A loop tyrosine, flanked in the folded structure by arginines, marks the binding site on the target, a pyridoxamine 5'-phosphate oxidase family protein from Nocardioides. The binder is a helical miniprotein of 77 residues.

Target sequence: MNADERWFQGHLRELDEAECWELLRSCEVGRVAYVDARGPMVVPVTFVAEDASLLFRVSAYSELARHLPGAEAALEVDDIDYFTRSGWSVVLRGPIEVVPSDELPPVDARPTPWPEGQRSLYLRLTAALVTGRRLLEA

Starting binder sequence: GNEELYEILEEAMERFEKAEDDEEYRELMIEFMEEAEEESPDFDYDEHIDILENDPDADLDYIYGLIMVKFRKVIRQ

Modelled complex:
Amino acid sequence: MNADERWFQGHLRELDEAECWELLRSCEVGRVAYVDARGPMVVPVTFVAEDASLLFRVSAYSELARHLPGAEAALEVDDIDYFTRSGWSVVLRGPIEVVPSDELPPVDARPTPWPEGQRSLYLRLTAALVTGRRLLEA
Amino acid sequence: GNEELYEILEEAMERFEKAEDDEEYRELMIEFMEEAEEESPDFDYDEHIDILENDPDADLDYIYGLIMVKFRKVIRQ
């Protein structure tokens, strides 16, 4: 058995969907991936997990606001321990929709803002696909 | 083409960010939509413009988001 095969078999374990959502509910920062004219992009966002979707916010007049409303996108969340180099990663894929103000949860249940002083645009990624992996220490 | 539309959006976003109040912001959104319609016949913002002109309680942030959805849809055609 060569090192690549052993590494692959010993380092990753698939998570089921229920565990993916439980992990997502414990986190508030992820990375959204999308494509623009210059190619693929990845940018951090804050979010809250809902039943089958993530609610997140972007600065209204940002590059994200140009590209995400109405797009198909992916969002990745992880928690990797620096010393053990183990942890987990979850990826969601689906359409992004704009959320009306009267459909937002109460303020204390919204994504944590980073101080900006600008208007926010609230977006919802509905998860058409959820996959997750646990990274095991080698 | 799409380069001119992106320039229009970029200039509009700078103005949106500097708007002093909701009245100015509303006016700037209408100006952007009218300019986009003038540049490309593929835009149809008439409904959004009607809402902003006639409903003083319009959800401005939501309408902004819908403006961006349509803009992106047209650009990708």
């Amino acid at each position: 058995m060569n090192a690549d095969e052993r590494w692959f078999q010993g380092h990753l374990r698939e998570l089921d969907e229920a565990e993916c959502w439980e992990l997502l509910r414990s986190c508030e920062v992820g990375r959204v991936a999308y494509v623009d004219a210059r190619g693929p992009m990845v940018v951090p966002v804050t979010f809250v997990a809902e039943d089958a979707s993530l609610l997140f916010r972007v600065s209204a007049y940002s590059e994200l606001a140009r590209h995400l409303p109405g797009a198909e996108a992916a969002l990745e969340v992880d928690d990797i321990d620096y010393f053990t180099r183990s942890g987990w990663s979850v990826v969601l894929r689906g359409p992004i929709e704009v959320v009306p103000s009267d459909e937002l949860p109460p303020v204390d249940a919204r994504p944590t803002p980073w101080p900006e002083g600008q208007r926010s645009l609230y977006l919802r990624l509905t998860a058409a696909l959820v996959t997750g992996r646990r990274l095991l220490e080698a | 083409g799409n380069e001119e539309l992106y320039e229009i959006l970029e200039e509009a976003m700078e103005r949106f960010e500097k708007a002093e109040d909701d009245e100015e912001y509303r006016e700037l959104m209408i100006e952007f939509m009218e300019e986009a319609e003038e540049e490309s016949p593929d835009f149809d913002y008439d409904e959004h413009i009607d809402i902003l002109e006639n409903d003083p309680d319009a959800d401005l942030d939501y309408i902004y988001g819908l403006i961006m959805v349509k803009f992106r849809k047209v650009i990708r055609q």

All structures and binding effects described here are computational estimates that await experimental testing. Each variant is made from, and compared with, the best design so far, called the template.

In the starting model, binder Met13, Phe16, Glu17, Tyr25 and Tyr64 surround that tyrosine, target Tyr61. Binder Leu9 and Met13 lie against target Arg66, while binder Asp22 and Asp61 form salt bridges with target Arg119. The binder's fourth helix also covers target Pro69 to Ala71 and Val98 to Pro100.

The Y6Q edit, in the binder's first helix, is predicted to boost binding. Tyr6 has no stable contact with the target, whereas Gln6 just reaches target Arg66. A flexible, polar amide may suit this charged neighbor better than an aromatic ring, although so light a contact is only a partial explanation. This variant becomes the template.

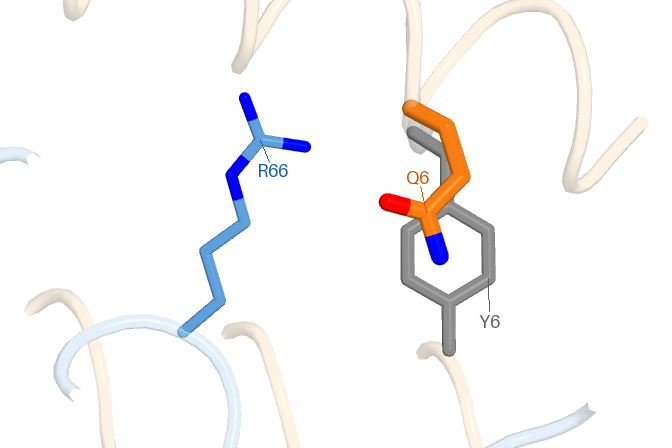
Y6Q beside target Arg66, with the old side chain in gray, the new one in orange and target residues in blue. Each close-up shows one of several predicted models, with close polar atoms joined by dashes; some don't hold up in repeat predictions, and the text doesn't count them.

With L9G and Y25S together, predicted affinity decreases sharply. The variant cannot be placed reliably on the target, so its contacts are unknown. In the template, Leu9 rests on target Arg66, and Tyr25, in the second helix, hydrogen-bonds to target Tyr61 and lies against both it and Arg119. Much smaller residues probably leave these surfaces uncovered, but the two effects cannot be separated.

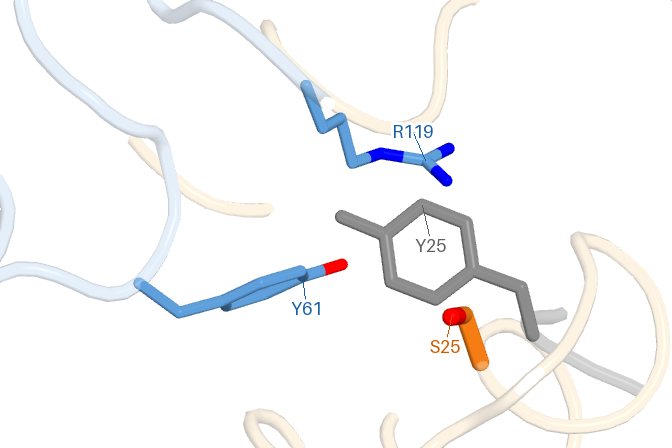
The Y25S edit with target Tyr61 and Arg119.

Combining Q6D with L9G is predicted to be strongly deleterious. Neither new residue holds on to target Arg66; binder Tyr25 also loses target Tyr61, and binder Met68 loses target Pro69. Glycine removes a nonpolar side chain and tends to destabilize helices, which could loosen the wider interface, though the aspartate may share responsibility.

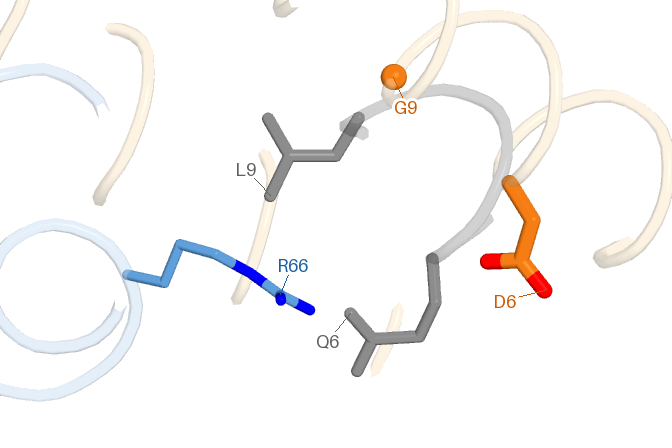
Q6D and L9G with target Arg66.

The M13Y variant is inferior by the score. Met13, in the first helix, spans target Tyr61 and Arg66, but tyrosine keeps only the Arg66 contact. Binder Met68 also leaves target Pro69, and the hydrogen bond from binder Arg72 moves from the backbone of target His67 to that of Pro69. A flexible methionine may fit this space more easily than a rigid ring.

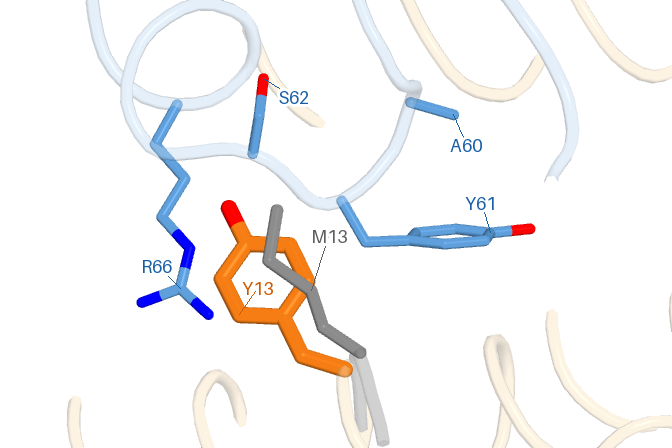
M13Y with target Ala60, Tyr61, Ser62 and Arg66.

In the fourth helix, Y64L is predicted to diminish binding greatly. Tyr64 hydrogen-bonds to the backbone of target Ala60 and sits against Ala60, Tyr61 and Leu121, while leucine only grazes Ala60. Binder Tyr25 loses its hold on target Tyr61 as well, and a new contact between binder Met68 and target Arg66 does not compensate. Hydrophobicity alone appears insufficient without the reach and hydroxyl of tyrosine.

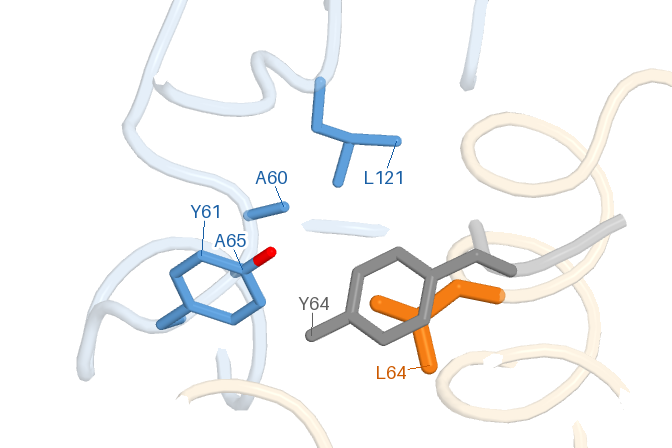
Y64L with target Ala60, Tyr61, Ala65 and Leu121.

A variant carrying Y64H and L66S is far inferior by the score. Modelling yields no dependable bound arrangement. The edits shorten the side chain that reaches the target's Ala60 backbone and replace binder Leu66, which lightly touches target Val98, with a small polar residue. Either could contribute, the serine perhaps by weakening the binder's own helix.

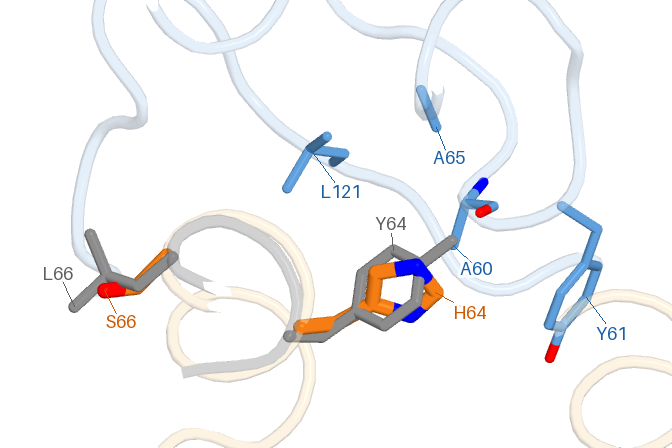
Y64H and L66S with target Ala60, Tyr61, Ala65 and Leu121.

When M13F is paired with D61E, predicted affinity decreases. Phe13 keeps methionine's contacts with target Tyr61 and Arg66 and adds Ser62 and Glu63. Binder Glu61 preserves the salt bridge to target Arg119 and lies against Ala60, Tyr61, Arg119 and Ser120, while binder Glu17 loses its hydrogen bond to target Gln118. The contacts do not readily explain the outcome, since the edited residues touch more of the target than before.

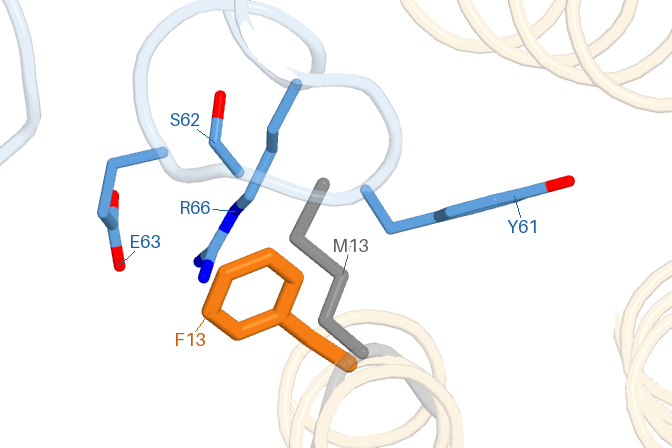
M13F with target Tyr61, Ser62, Glu63 and Arg66, the old binder being superimposed on the new pose.

E17Q, in the first helix, is predicted to be neutral. Glutamine stays against target Tyr61 but gives up the glutamate's contact and hydrogen bond with target Gln118. That bond and the negative charge therefore seem dispensable, which also makes the bond's loss an unlikely explanation for the preceding variant. The template keeps Glu17.

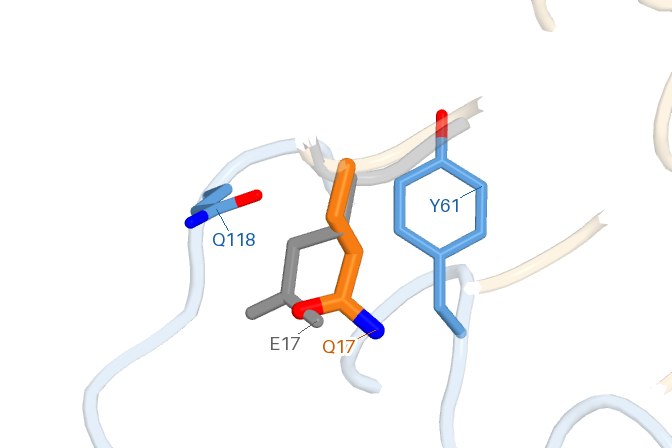
E17Q with target Tyr61 and Gln118.

Together, Y25E and R72V are predicted to diminish binding substantially. Glu25 retains the hydrogen bond to target Tyr61 and forms a salt bridge with Arg119. Val72, in the fourth helix, touches target Pro69 but cannot reproduce the arginine's hydrogen bond to the His67 backbone. The binder shifts, and its loop residue Asp59 loses its hydrogen bonds to target Ser101. An attractive local charge pair is apparently outweighed by changes elsewhere.

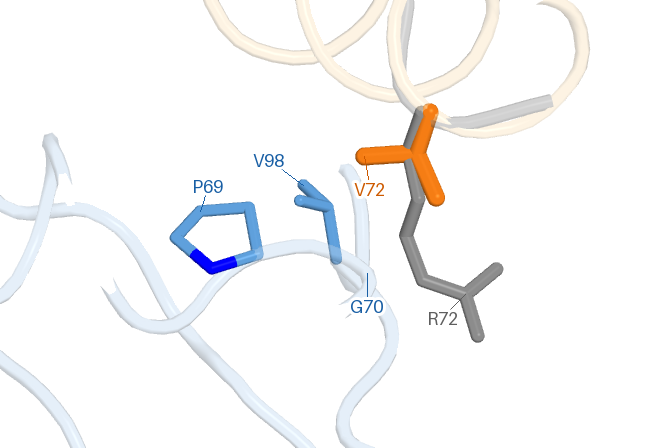
R72V with target Pro69, Gly70 and Val98, the old binder being overlaid on the new pose.

With F16L and R72N, predicted affinity increases. Leu16, in the first helix, only brushes target Tyr61, where phenylalanine packs against it. Asn72 trades the arginine's contacts with target His67 and Ala71 for hydrogen bonds to the backbone of target Arg66 and Pro69. Binder Arg76 takes over the bond to the His67 backbone and binder Glu10 meets target Arg66, although binder Tyr64 draws away from target Tyr61 and Leu121.

A short amide may be well matched to this stretch of exposed backbone, but neither edit is tested alone. Both join Y6Q in the new template.

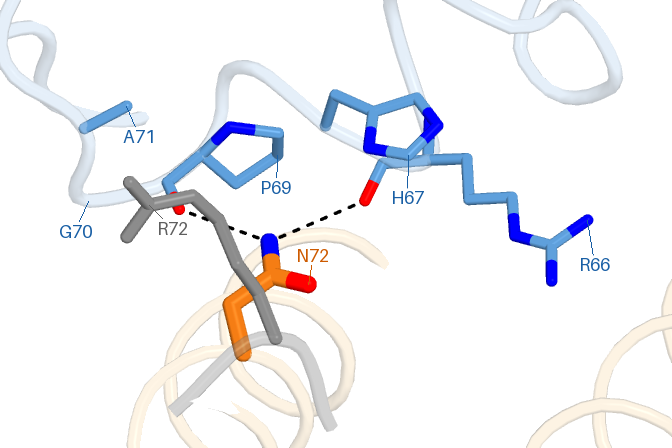
R72N with target Arg66, His67, Pro69, Gly70 and Ala71.

On this template, Y64H alone is predicted to be deleterious. Histidine contacts target Ala60 and Leu121 but lacks the tyrosine's hydrogen bond to the Ala60 backbone, and the bond between binder Tyr25 and target Tyr61 also disappears. The smaller ring seems able to fill part of the space without reaching the backbone partner.

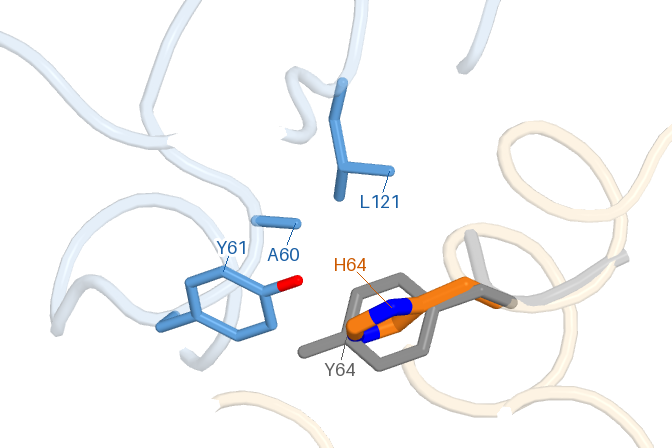
Y64H with target Ala60, Tyr61 and Leu121.

The pair Y25Q and M68L leaves predicted affinity about the same. Gln25 lacks the ring's packing against target Tyr61 but hydrogen-bonds to both Tyr61 and Arg119. Leu68, in the fourth helix, keeps methionine's contact with target Pro69 and adds Ala65. At target Arg66, a backbone hydrogen bond involving binder Gln6 appears as the salt bridge from binder Glu10 is lost. Gains and losses may cancel, and the template is retained.

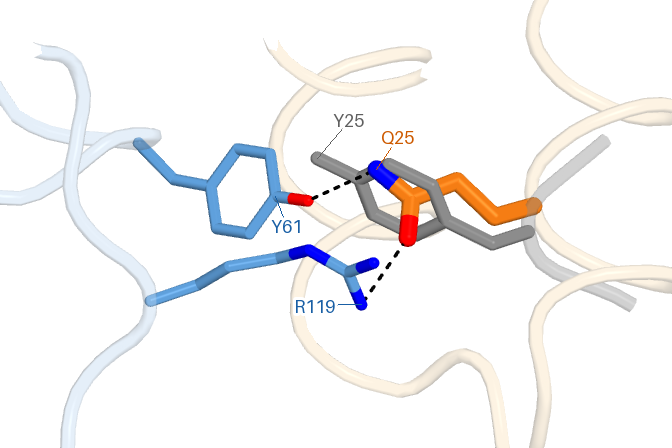
Y25Q with target Tyr61 and Arg119.

The E38A variant is level with the template by the score. Neither glutamate nor alanine at this second-helix position makes a lasting target contact, which fits the outcome. Binder Glu10 again loses its salt bridge to target Arg66, suggesting that this pairing contributes little. The edit is not carried forward.

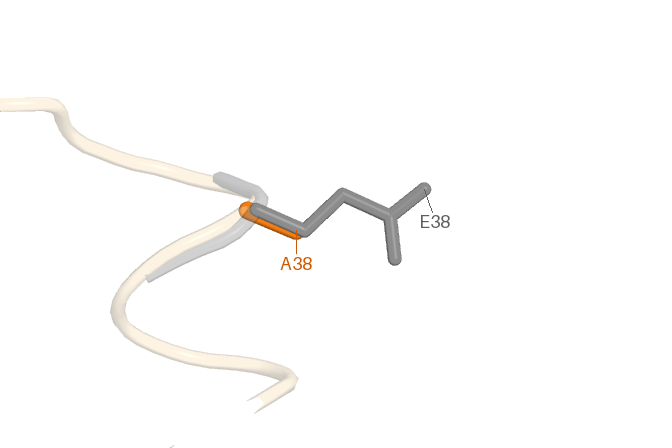
E38A, with no target residue near enough to be drawn.

Y25Q combined with M29L is predicted to be highly deleterious. Gln25 hydrogen-bonds to target Tyr61 and Arg119 without the tyrosine's packing, and binder position 29 has no persistent target contact before or after. Binder Glu17 leaves target Tyr61, and binder Tyr64 loses its bond to the target's Ala60 backbone. Because Y25Q is tolerated alongside M68L, M29L may disturb the binder's internal packing, or M68L may have masked a cost of the glutamine.

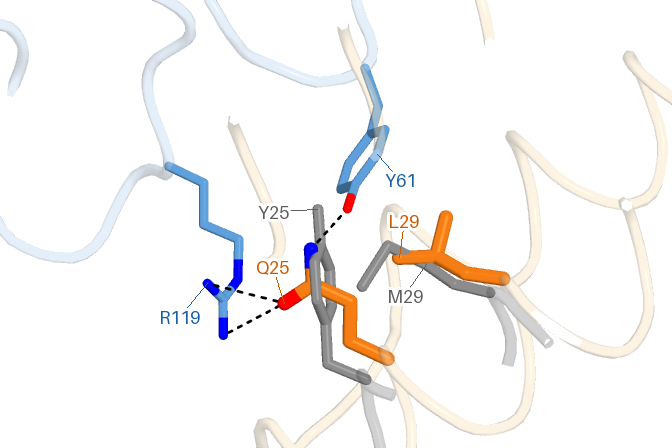
Y25Q and M29L with target Tyr61 and Arg119.

Introducing K18N with Y64H is predicted to diminish binding. Position 18, in the binder's first helix, does not engage the target as either residue. His64 touches target Ala60 without bonding to its backbone, and binder Tyr25 loses its hydrogen bond to target Tyr61. The resemblance to Y64H alone points to the histidine as the main cause.

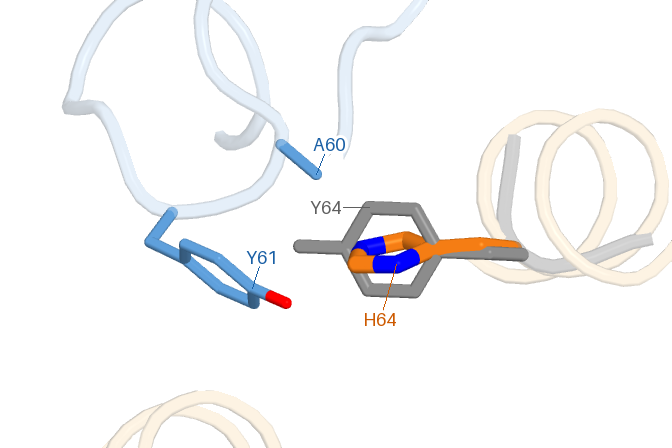
Y64H with target Ala60 and Tyr61.

For Y64N, predicted affinity decreases steeply. Asparagine makes only glancing contact with target Ala60 and no bond to its backbone, while binder Tyr25 loses both its hydrogen bond and its packing with target Tyr61. Polarity without reach appears no more useful than leucine's hydrophobicity, and the milder losses with histidine, when binder Leu66 is intact, suggest that a ring offers partial compensation.

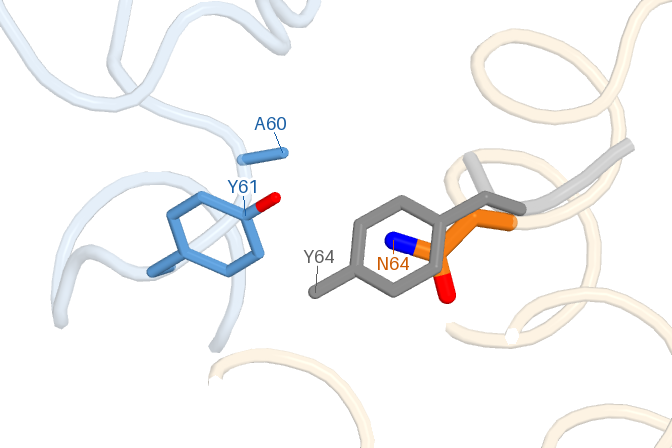
Y64N with target Ala60 and Tyr61.

Y62V, in the fourth helix, is markedly inferior by the score. Binder Tyr62 lies across target Val98, Val99 and Pro100, whereas valine reaches only Pro100. Hydrogen bonds from binder Asp59 to the target's Ser101 backbone and from binder Tyr25 to target Tyr61 are also lost. The broad ring probably covers this nonpolar patch and steadies the binder in a way that a small branched side chain cannot.

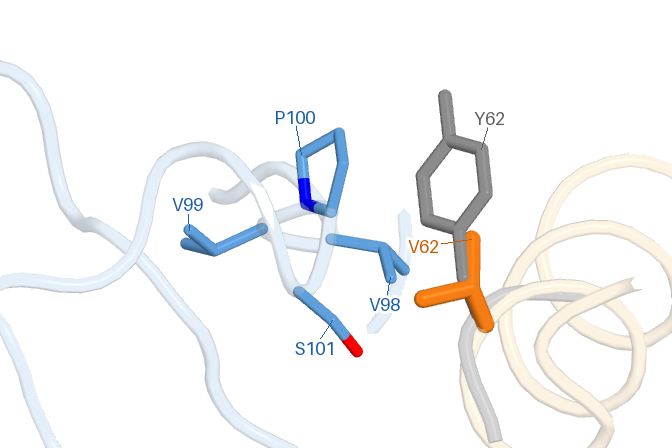
Y62V with target Val98, Val99, Pro100 and Ser101.

The best design overall carries Y6Q, F16L and R72N. It is far superior to the starting binder by the score, and its interface is predicted with confidence.

Final binder sequence: GNEELQEILEEAMERLEKAEDDEEYRELMIEFMEEAEEESPDFDYDEHIDILENDPDADLDYIYGLIMVKFNKVIRQ

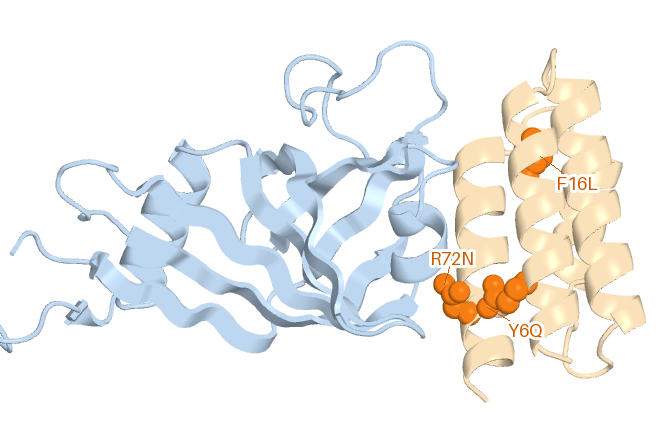
The final complex, with the target in pale blue, the binder in pale orange and side chains that differ from the start as orange spheres.

For this target, the predictions favor tyrosines at binder positions 62 and 64, the first covering target Val98 to Pro100 and the second reaching the backbone of target Ala60. They also favor a flexible Met13 between target Tyr61 and Arg66, with binder Leu9 against Arg66 and a polar Gln6, which hydrogen-bonds to that arginine in the final model. Binder Tyr25 spans target Tyr61 and Arg119, and glutamine matches it only in the company of M68L. Binder Asn72, favored together with Leu16, bonds to the target backbone, as does binder Arg76. The final model also keeps binder Asp22 and Asp61 paired with target Arg119, binder Asp59 bonded to target Ser101, and nonpolar binder Met68 and Val69 over target Pro69, though none of these is varied alone.

The predictions disfavor smaller side chains at binder positions 62 and 64, aromatic rings at position 13 and the combinations containing glycine at position 9. Extra contacts or a new salt bridge do not by themselves raise predicted affinity, and the favored designs keep the binder's interface tyrosines in place while adding polar contacts around target Arg66 to Pro69.